# Reading a Helical Minibinder Against a Phage Neck Protein, Mutation by Mutation

The target is a phage neck terminator protein from Tissierellales, and the sequence used here may be one domain of it. Proteins of this kind help form the connection between a phage's head and its tail.

Target sequence: MVIAIKEIRNAIVKGLYEYLGLIPIPIEDVQGKEPYPYITYNFISPYTQFRGQGNYQRDLVPSNDERFELDVEETLELQPQATVSINTYSKDKLEAQELAKKAMDWFKHVGWQYLYDNNIVVVSIEAFGDRTIHIVDYYENRIGFDVIIRFTDEIKRRIETIEIYDINTVIE

The binder is an 80-residue minibinder.

Starting design: SREALREILRIMILAQAREVRRLRRAYIANLGSENDKQILRELQMARYILHVLKTIFRELFGEEELAEVEEEVEEDARHQ

Computed backbone of the complex, before any changes:
Amino acid sequence: MVIAIKEIRNAIVKGLYEYLGLIPIPIEDVQGKEPYPYITYNFISPYTQFRGQGNYQRDLVPSNDERFELDVEETLELQPQATVSINTYSKDKLEAQELAKKAMDWFKHVGWQYLYDNNIVVVSIEAFGDRTIHIVDYYENRIGFDVIIRFTDEIKRRIETIEIYDINTVIE
Amino acid sequence: SREALREILRIMILAQAREVRRLRRAYIANLGSENDKQILRELQMARYILHVLKTIFRELFGEEELAEVEEEVEEDARHQ
Repeated sequence: MVIAIKEIRNAIVKGLYEYLGLIPIPIEDVQGKEPYPYITYNFISPYTQFRGQGNYQRDLVPSNDERFELDVEETLELQPQATVSINTYSKDKLEAQELAKKAMDWFKHVGWQYLYDNNIVVVSIEAFGDRTIHIVDYYENRIGFDVIIRFTDEIKRRIETIEIYDINTVIE
Repeated sequence: SREALREILRIMILAQAREVRRLRRAYIANLGSENDKQILRELQMARYILHVLKTIFRELFGEEELAEVEEEVEEDARHQ
């Protein structure tokens, strides 16, 4: 069972779209002609696992080797974090502020059950503010914030093959 | 005629708004698939075309008449 990072991304895009009515687009996919208002996202740090935050579990599972009946499977359960930068853009600064606020509210409270059901917990929201930049010949109103999320990941491996014969002599 | 041009642009705006809504649904339905980048590009182009049509309409007929067409777009979306 391998966690797909894009499943986390897809859940956020779907949930934000349902609440905002605008599809968040990856910042690398912004076209120069994107009509205002629009919203972008960027996974600045898509997977950060802190040492010492994992749990181990071991189970007996069917063997992949036909000479044996069981393997020992070790599951390491991890709680990695990701940082997602959310930015909104408009010719009207107030419009960008309102859209950013609405997006922030979704992460902060409105979307919590949906996020939880999709293996996402919001840890913190940081740096909400005016991120307006000067682009050569004009200013682009940009309001944004960073969301730190946490999700559960599992890493499995087979660590031992067990010959079931000894177990079966008791049962029979 | 001016009246004919207005009606043509109105029809184009309504049709383009429907196309944008169709592409939004398609993108969400295909998120994470091999096709999602292609659908996103199509959606972005469709949104740009709609923006251009509205800009032309605004320049020719003014903000008040554009607002009437935009209300039709919203009504159309509610009855899809």

In its modelled pose, the starting design lays two helices and the loop between them against the target. On helix 1, R24, Y27 and I28 meet a greasy patch built around the target's Y17 and I23, with I28 also reaching K14. In the loop, L31 rests against N10, V13 and K14, while the backbones of L31 and G32 hydrogen-bond to N10 and K6.

Helix 2 is more polar. D36 forms a salt bridge with the target's R9, K37 with D29, and R47 with E34. R47's side chain also bonds to the backbone of P35, and Q44 hydrogen-bonds to E34 and the backbone of D29. L40, Y48 and H51 add contacts to D29, K33 and P35.

Every gain, loss and tie described below is a computed estimate, as are the structures; nothing was measured. Each design is compared with the current lead, the best one so far.

## 1. G32F

The first design changed one loop residue, G32F, and is predicted to bind far more weakly than the starting design, which remained the current lead. G32 has no side chain, and its backbone hydrogen-bonds to the target's K6. With phenylalanine there, the model gave no trustworthy placement, so no new contacts can be read. A likely reason is size: a large ring had to fit where there had been almost nothing.

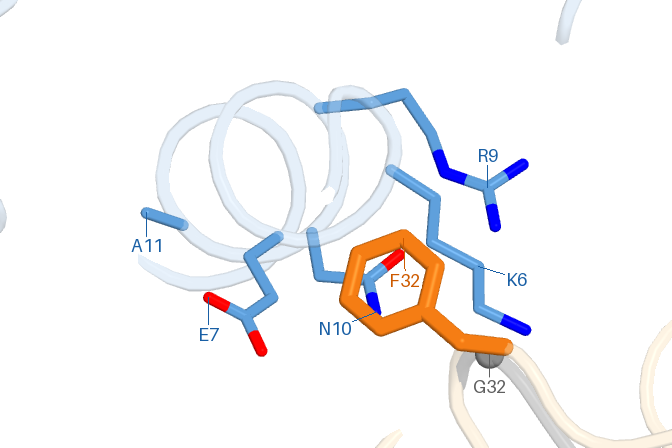
Close-up of G32F laid onto the earlier design's pose, with the old residue gray, the new side chain orange and target residues K6, E7, R9, N10 and A11 blue. Here and below, any dashes link polar atoms that lie close in one sampled model; only those that persist from model to model count as bonds in the text.

## 2. I28A/Y48F

This design joined I28A on helix 1 to Y48F on helix 2. It ranked far worse, and the lead did not change. I28 had filled space against the target's K14, Y17 and I23, while Y48 lay against K33. The prediction did not settle on a reliable pose, so the two mutations can't be separated. Alanine's small side chain probably left much of the greasy patch uncovered.

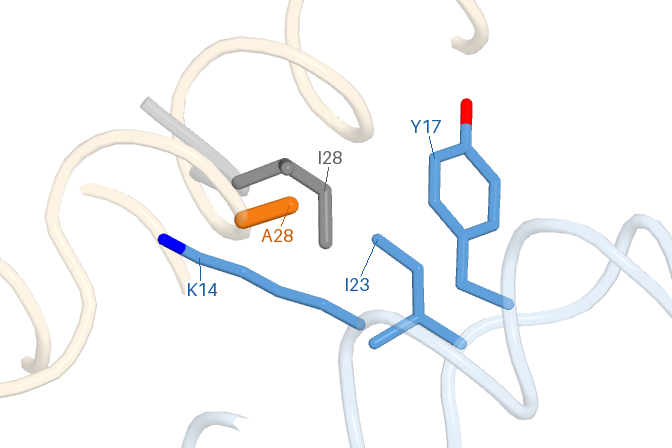
Close-up of I28A beside target residues K14, Y17 and I23.

## 3. I28A/L31G

Here I28A came with L31G in the loop, and the pair is predicted to be very harmful. The starting design stayed in front. L31 had covered the target's N10, V13 and K14, close to the patch held by I28. Again the modelled complex was too uncertain to show what replaced those contacts. Both mutations remove greasy bulk, which plausibly hurt, but their shares are unknown.

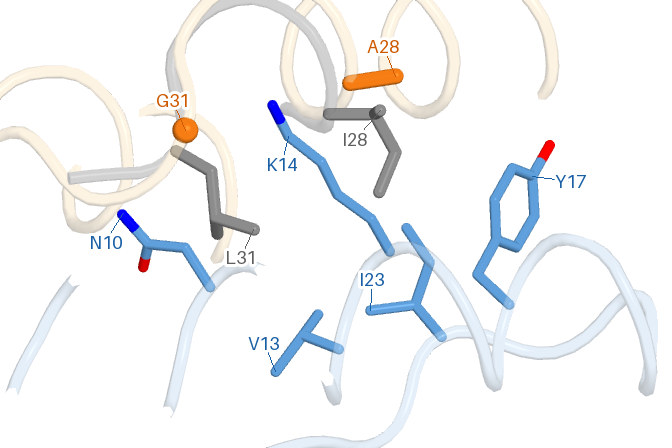
Close-up of I28A and L31G laid onto the earlier design's pose, near target residues N10, V13, K14, Y17 and I23.

## 4. I28R/D36E

The next design combined I28R with D36E, and is expected to have far lower affinity than the lead, which was kept. I28 sat against K14, Y17 and I23; D36 paired with the target's R9. No dependable pose came out for the variant. D36E keeps the negative charge, whereas I28R puts a positive charge near the target's K14, so I28R looks like the likelier problem, though this design alone can't prove it.

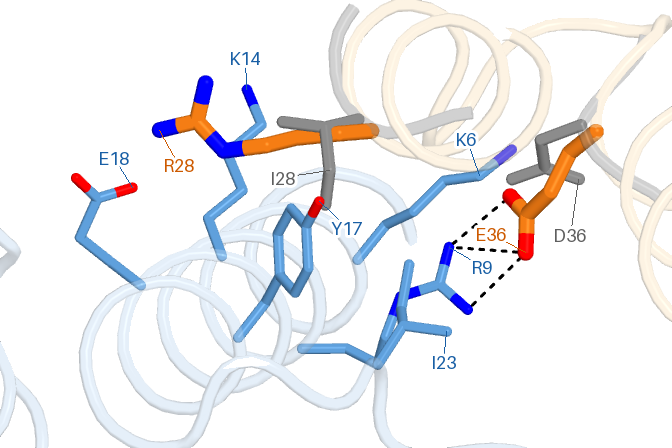
Close-up of I28R and D36E near target residues K6, R9, K14, Y17, E18 and I23.

## 5. L40A/R47K

Two helix 2 mutations, L40A and R47K, made up this design. It is predicted to bind much more weakly, so the starting design still led. L40 had rested against the target's D29, and R47 had held E34 and the backbone of P35. The new arrangement could not be placed with confidence. Lysine keeps the positive charge, so charge alone doesn't account for the drop, and L40A may have contributed.

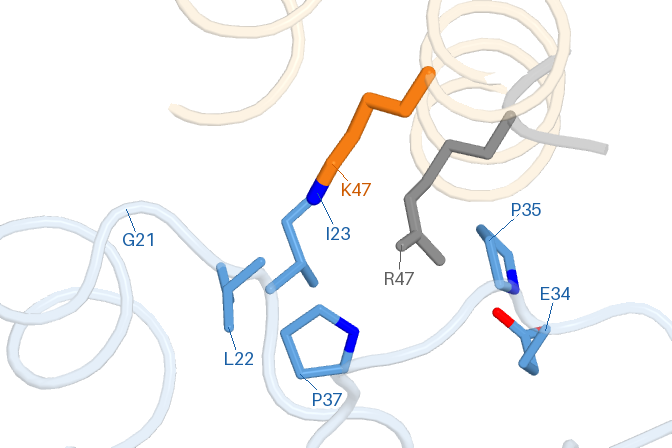
Close-up of R47K near target residues G21, L22, I23, E34, P35 and P37.

## 6. L43A

This design carried a single helix 2 mutation, L43A. It ranked better than the starting design and became the current lead. L43 had only grazed the target's I23, and A43 has no steady contact at all. I28 also lost its contact with I23 in the new model. The listed contacts therefore don't explain the gain; they only suggest that L43's bulk was not needed at the interface.

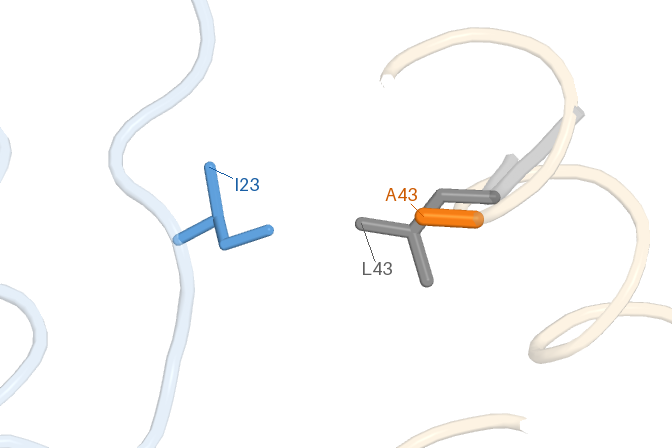
Close-up of L43A near target residue I23.

## 7. Y27H/L31S/K37M/Y48W

Four mutations were made on the L43A lead: Y27H, L31S, K37M and Y48W. Together they are predicted to be severely harmful, and the lead held. Y27 had touched the target's I23, L31 had covered N10 and V13, K37 had paired with D29, and Y48 had lain against K33. The model offered no pose firm enough to read. Methionine can't replace lysine's charge opposite D29, which may be part of the cost, but no single mutation can be blamed.

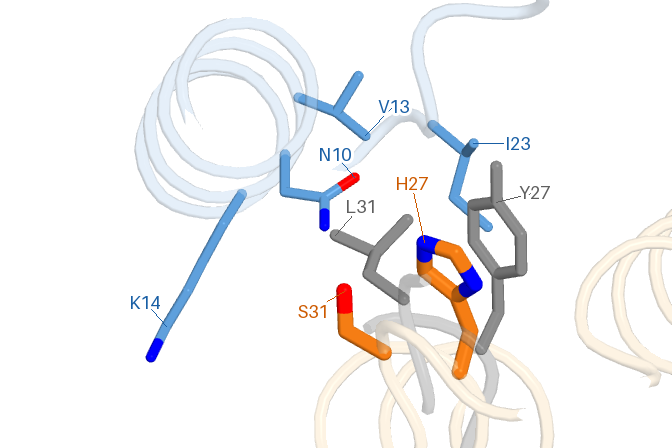
Close-up of Y27H and L31S laid onto the earlier design's pose, near target residues N10, V13, K14 and I23.

## 8. I28V/D36G/K37M/R47M

This design brought together I28V, D36G, K37M and R47M. It ranked far below the lead, which was retained. Three of the four residues had formed salt bridges: D36 with the target's R9, K37 with D29 and R47 with E34. R47 also bonded to the backbones of P35 and P37. None of the replacements at those three positions carries a charge, a plausible reason for the collapse, although the pose was too doubtful to inspect.

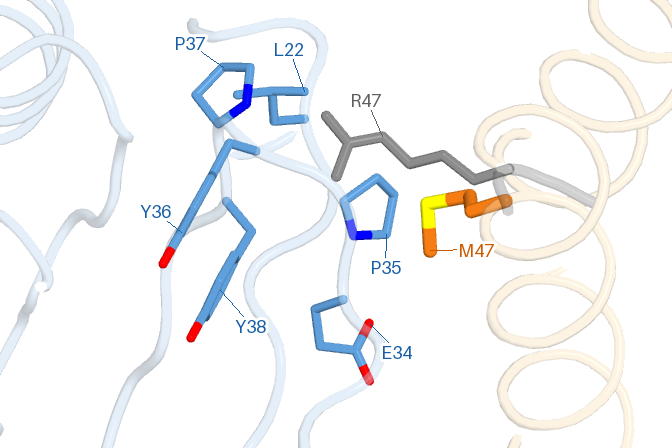
Close-up of R47M near target residues L22, E34, P35, Y36, P37 and Y38.

## 9. R47Q

Only one residue changed in this design, R47Q, yet it is expected to reduce affinity greatly. The lead was unchanged. Q47 still touched the target's P35, but the salt bridge with E34 and the bonds to the backbones of P35 and P37 were gone. Nearby, Q44 shifted its packing from Q31 to E34. Glutamine is polar but uncharged, so the missing charge opposite E34 is a reasonable explanation.

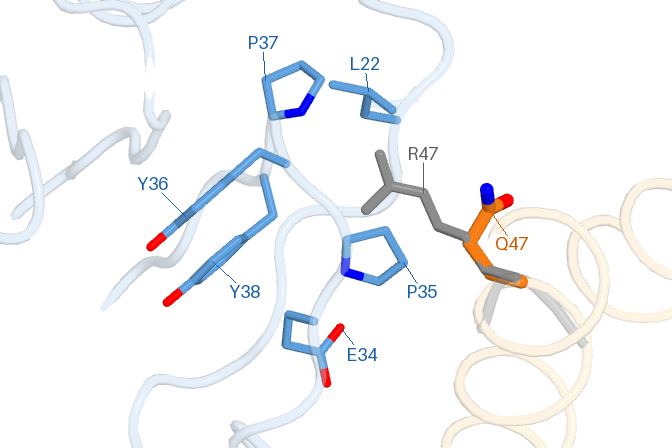
Close-up of R47Q near target residues L22, E34, P35, Y36, P37 and Y38.

## 10. I28V

Tested alone, I28V is predicted to weaken binding, though less drastically than the designs before it that failed. The L43A design remained in the lead. V28 kept the same target neighbors as I28, K14 and Y17. The differences appeared on helix 2, where D36 lost its salt bridge with R9 and Y48 its contact with K33. Valine is slightly smaller, and a looser fit may have let the rest of the binder shift.

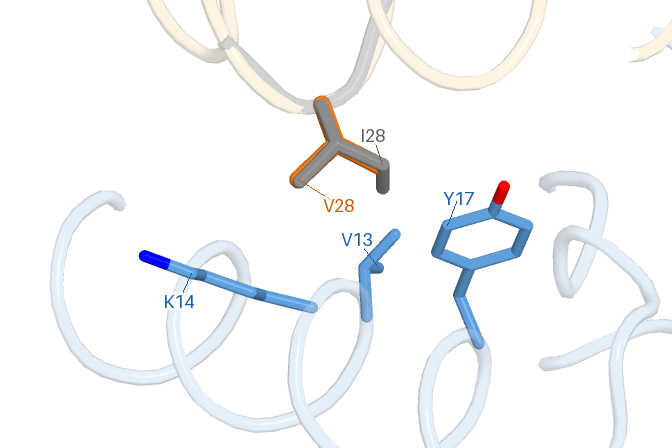
Close-up of I28V near target residues V13, K14 and Y17.

## 11. A26L

The helix 1 mutation A26L is predicted to be harmless: the design ranked about level with the lead and was not carried forward. Neither A26 nor L26 makes a steady contact with the target. That fits the result, since a larger side chain pointing away from the target has little at the interface to disturb.

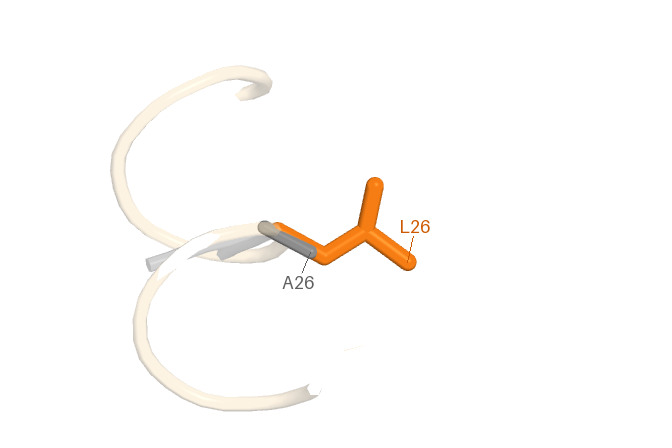
Close-up of A26L, with no target residue near enough to be drawn.

## 12. Y27H/G32N/K37Y/Q44A

This design changed Y27H, G32N, K37Y and Q44A at once, and is predicted to bind far less well than the lead, which stayed in place. The old residues had touched the target's I23, bonded to K6 through G32's backbone, paired with D29 and, through Q44, bonded to E34 and the backbone of D29. No believable pose emerged. Alanine can't make Q44's side-chain hydrogen bonds, one probable loss among several that can't be untangled.

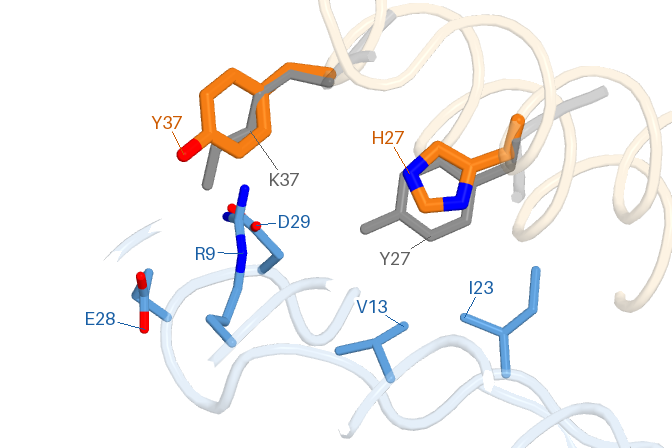
Close-up of Y27H and K37Y laid onto the earlier design's pose, near target residues R9, V13, I23, E28 and D29.

## 13. M45E

M45E swapped a greasy helix 2 residue for an acidic one, with no real effect: the design ranked about the same, and the lead was kept. Neither M45 nor E45 has a lasting contact with the target. The position seems to tolerate a new charge because it lies off the interface.

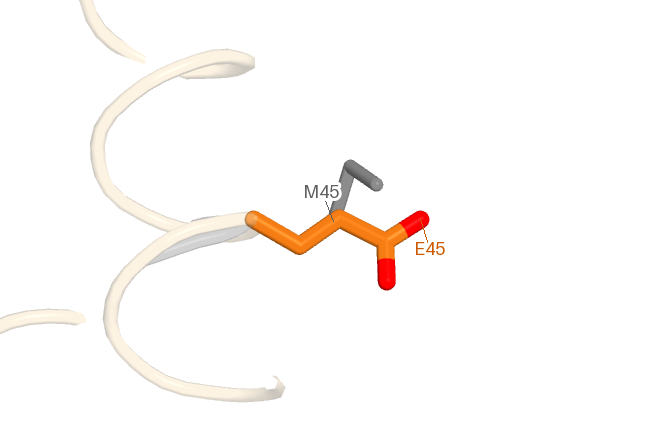
Close-up of M45E, with no target residue near enough to be drawn.

## 14. R24K/N35D/D36E/I56T

Four mutations came together here: R24K, N35D, D36E and I56T. The design ranked better and replaced the L43A design as the current lead. K24 stayed against the target's Y17 and I23, and its side chain gained a hydrogen bond to the backbone of G21. E36 kept the salt bridge with R9, as its matching charge would suggest. Positions 35 and 56 had no steady target contact before or after, while Q44 gained packing against E34. The gain belongs to the group, since none of the four was tested alone.

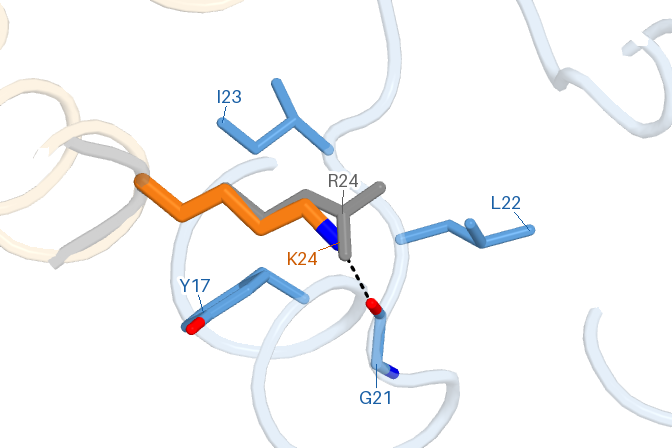
Close-up of R24K near target residues Y17, G21, L22 and I23.

## 15. K24E/A26L

Built on that new lead, this design paired K24E with A26L. It is predicted to strengthen binding and became the current lead in turn. E24 gave up the bond to G21 but hydrogen-bonded to the target's Y17 while still lying against Y17 and I23. I28 gained contacts with V13 and I23, whereas K37 and Q44 lost some packing on D29 and E34. L26 still touched nothing. Because A26L was neutral alone in an earlier background, K24E is the likelier source of the gain, though not a proven one.

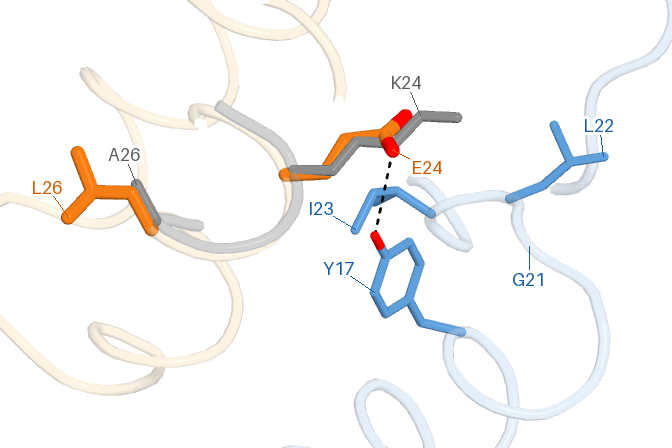
Close-up of K24E and A26L near target residues Y17, G21, L22 and I23.

## 16. L40M

The single mutation L40M is expected to lower affinity, and the lead stayed as it was. L40 had rested against the target's D29; M40 turned to I25 instead. K37 and Q44 regained packing on D29 and E34, but Y48 lost its contact with K33. With gains and losses this mixed, the contacts don't clearly explain the result.

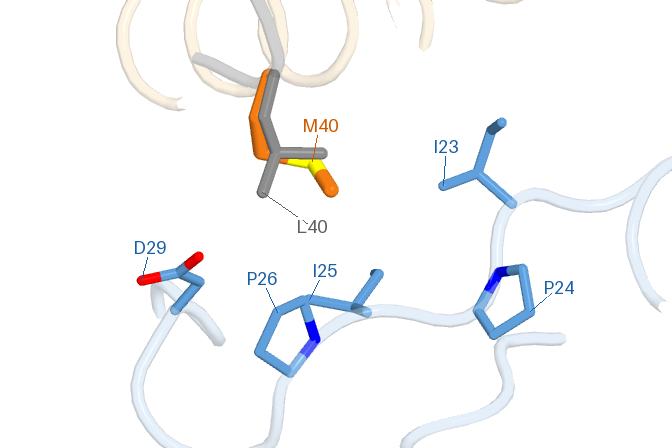
Close-up of L40M near target residues I23, P24, I25, P26 and D29.

## 17. R21F/I28L/E36Q/R47E

This design combined R21F, I28L, E36Q and R47E, and ranked far worse than the lead, which was kept. Position 21 only brushed the target's Y17 in either form. L28 lost I23, and Q36 exchanged the salt bridge with R9 for a hydrogen bond to D29. E47 lost R47's bonds to E34, P35 and P37, leaving a faint touch on L22. G32's bond to K6 and K37's salt bridge with D29 vanished too. Placing a negative charge near the target's own E34 probably hurt, but the four effects remain entangled.

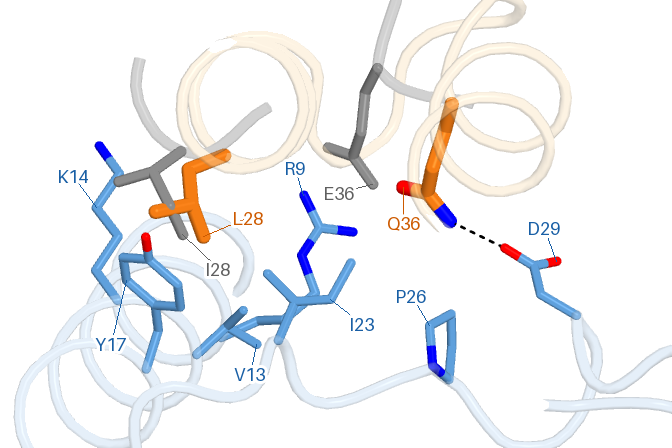
Close-up of I28L and E36Q near target residues R9, V13, K14, Y17, I23, P26 and D29.

## 18. I28F/L31F

The last design placed two aromatic rings at the greasy end of the interface, I28F and L31F. It is predicted to be strongly harmful, so the lead stood. F28 kept all of I28's target neighbors, and F31 even added R9 to N10 and V13. Elsewhere, Q44 lost its contact with Q31, and R47 lost its salt bridge with E34 and its bond to P35's backbone. The extra bulk may have pushed the binder out of its best fit.

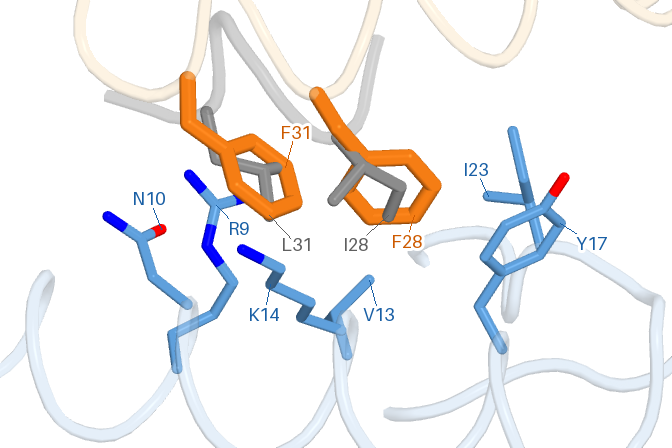
Close-up of I28F and L31F near target residues R9, N10, V13, K14, Y17 and I23.

## The best design

The K24E/A26L design finished as the overall best, ranked far above the start. It differs by R24E, A26L, N35D, D36E, L43A and I56T, and its modelled interface is confident.

Final design: SREALREILRIMILAQAREVRRLERLYIANLGSEDEKQILREAQMARYILHVLKTTFRELFGEEELAEVEEEVEEDARHQ

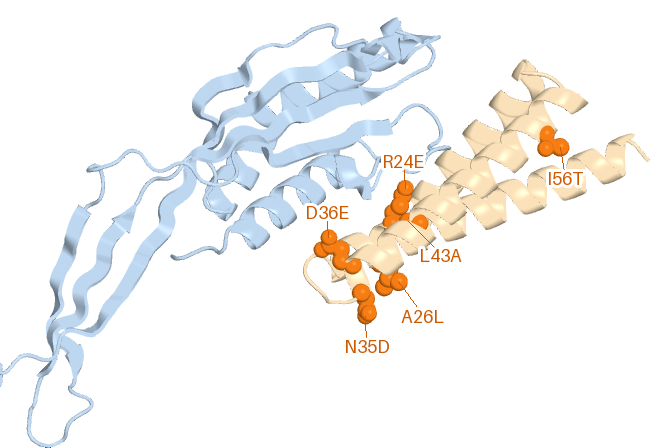
The whole final complex, with the target pale blue, the binder pale orange and the side chains that differ from the start shown as orange spheres.

## What this target wants from a binder

The predictions favor a snug, greasy contact from helix 1 and the loop. Position 28 should stay isoleucine: even valine alone ranked worse, and alanine, arginine, leucine and phenylalanine all appeared in designs that fell much further. Leucine at 31 and tyrosine at 27 look worth keeping, though their replacements were only tried in company. At 32, glycine is favored; phenylalanine alone was very costly.

Helix 2 should match the target's charges. Arginine at 47, opposite E34, has the clearest support, since glutamine alone failed badly. An acid at 36 suits R9, and glutamate served there in both later leads. Lysine at 37 suits D29, and glutamine at 44 reaches both D29 and E34, but the evidence for these two comes only from grouped mutations. So does the case for tyrosine at 48, beside K33. Leucine at 40 is preferred over methionine.

Position 24 is more flexible: arginine, lysine and glutamate all reached Y17 and I23, with glutamate in the best design. Alanine at 43 is favored over leucine, for reasons the contacts don't show. Positions 26 and 45, away from the target, have room for change. What the predictions warn against is extra bulk at 32, a poorer fit at 28, and losing the positive charge at 47.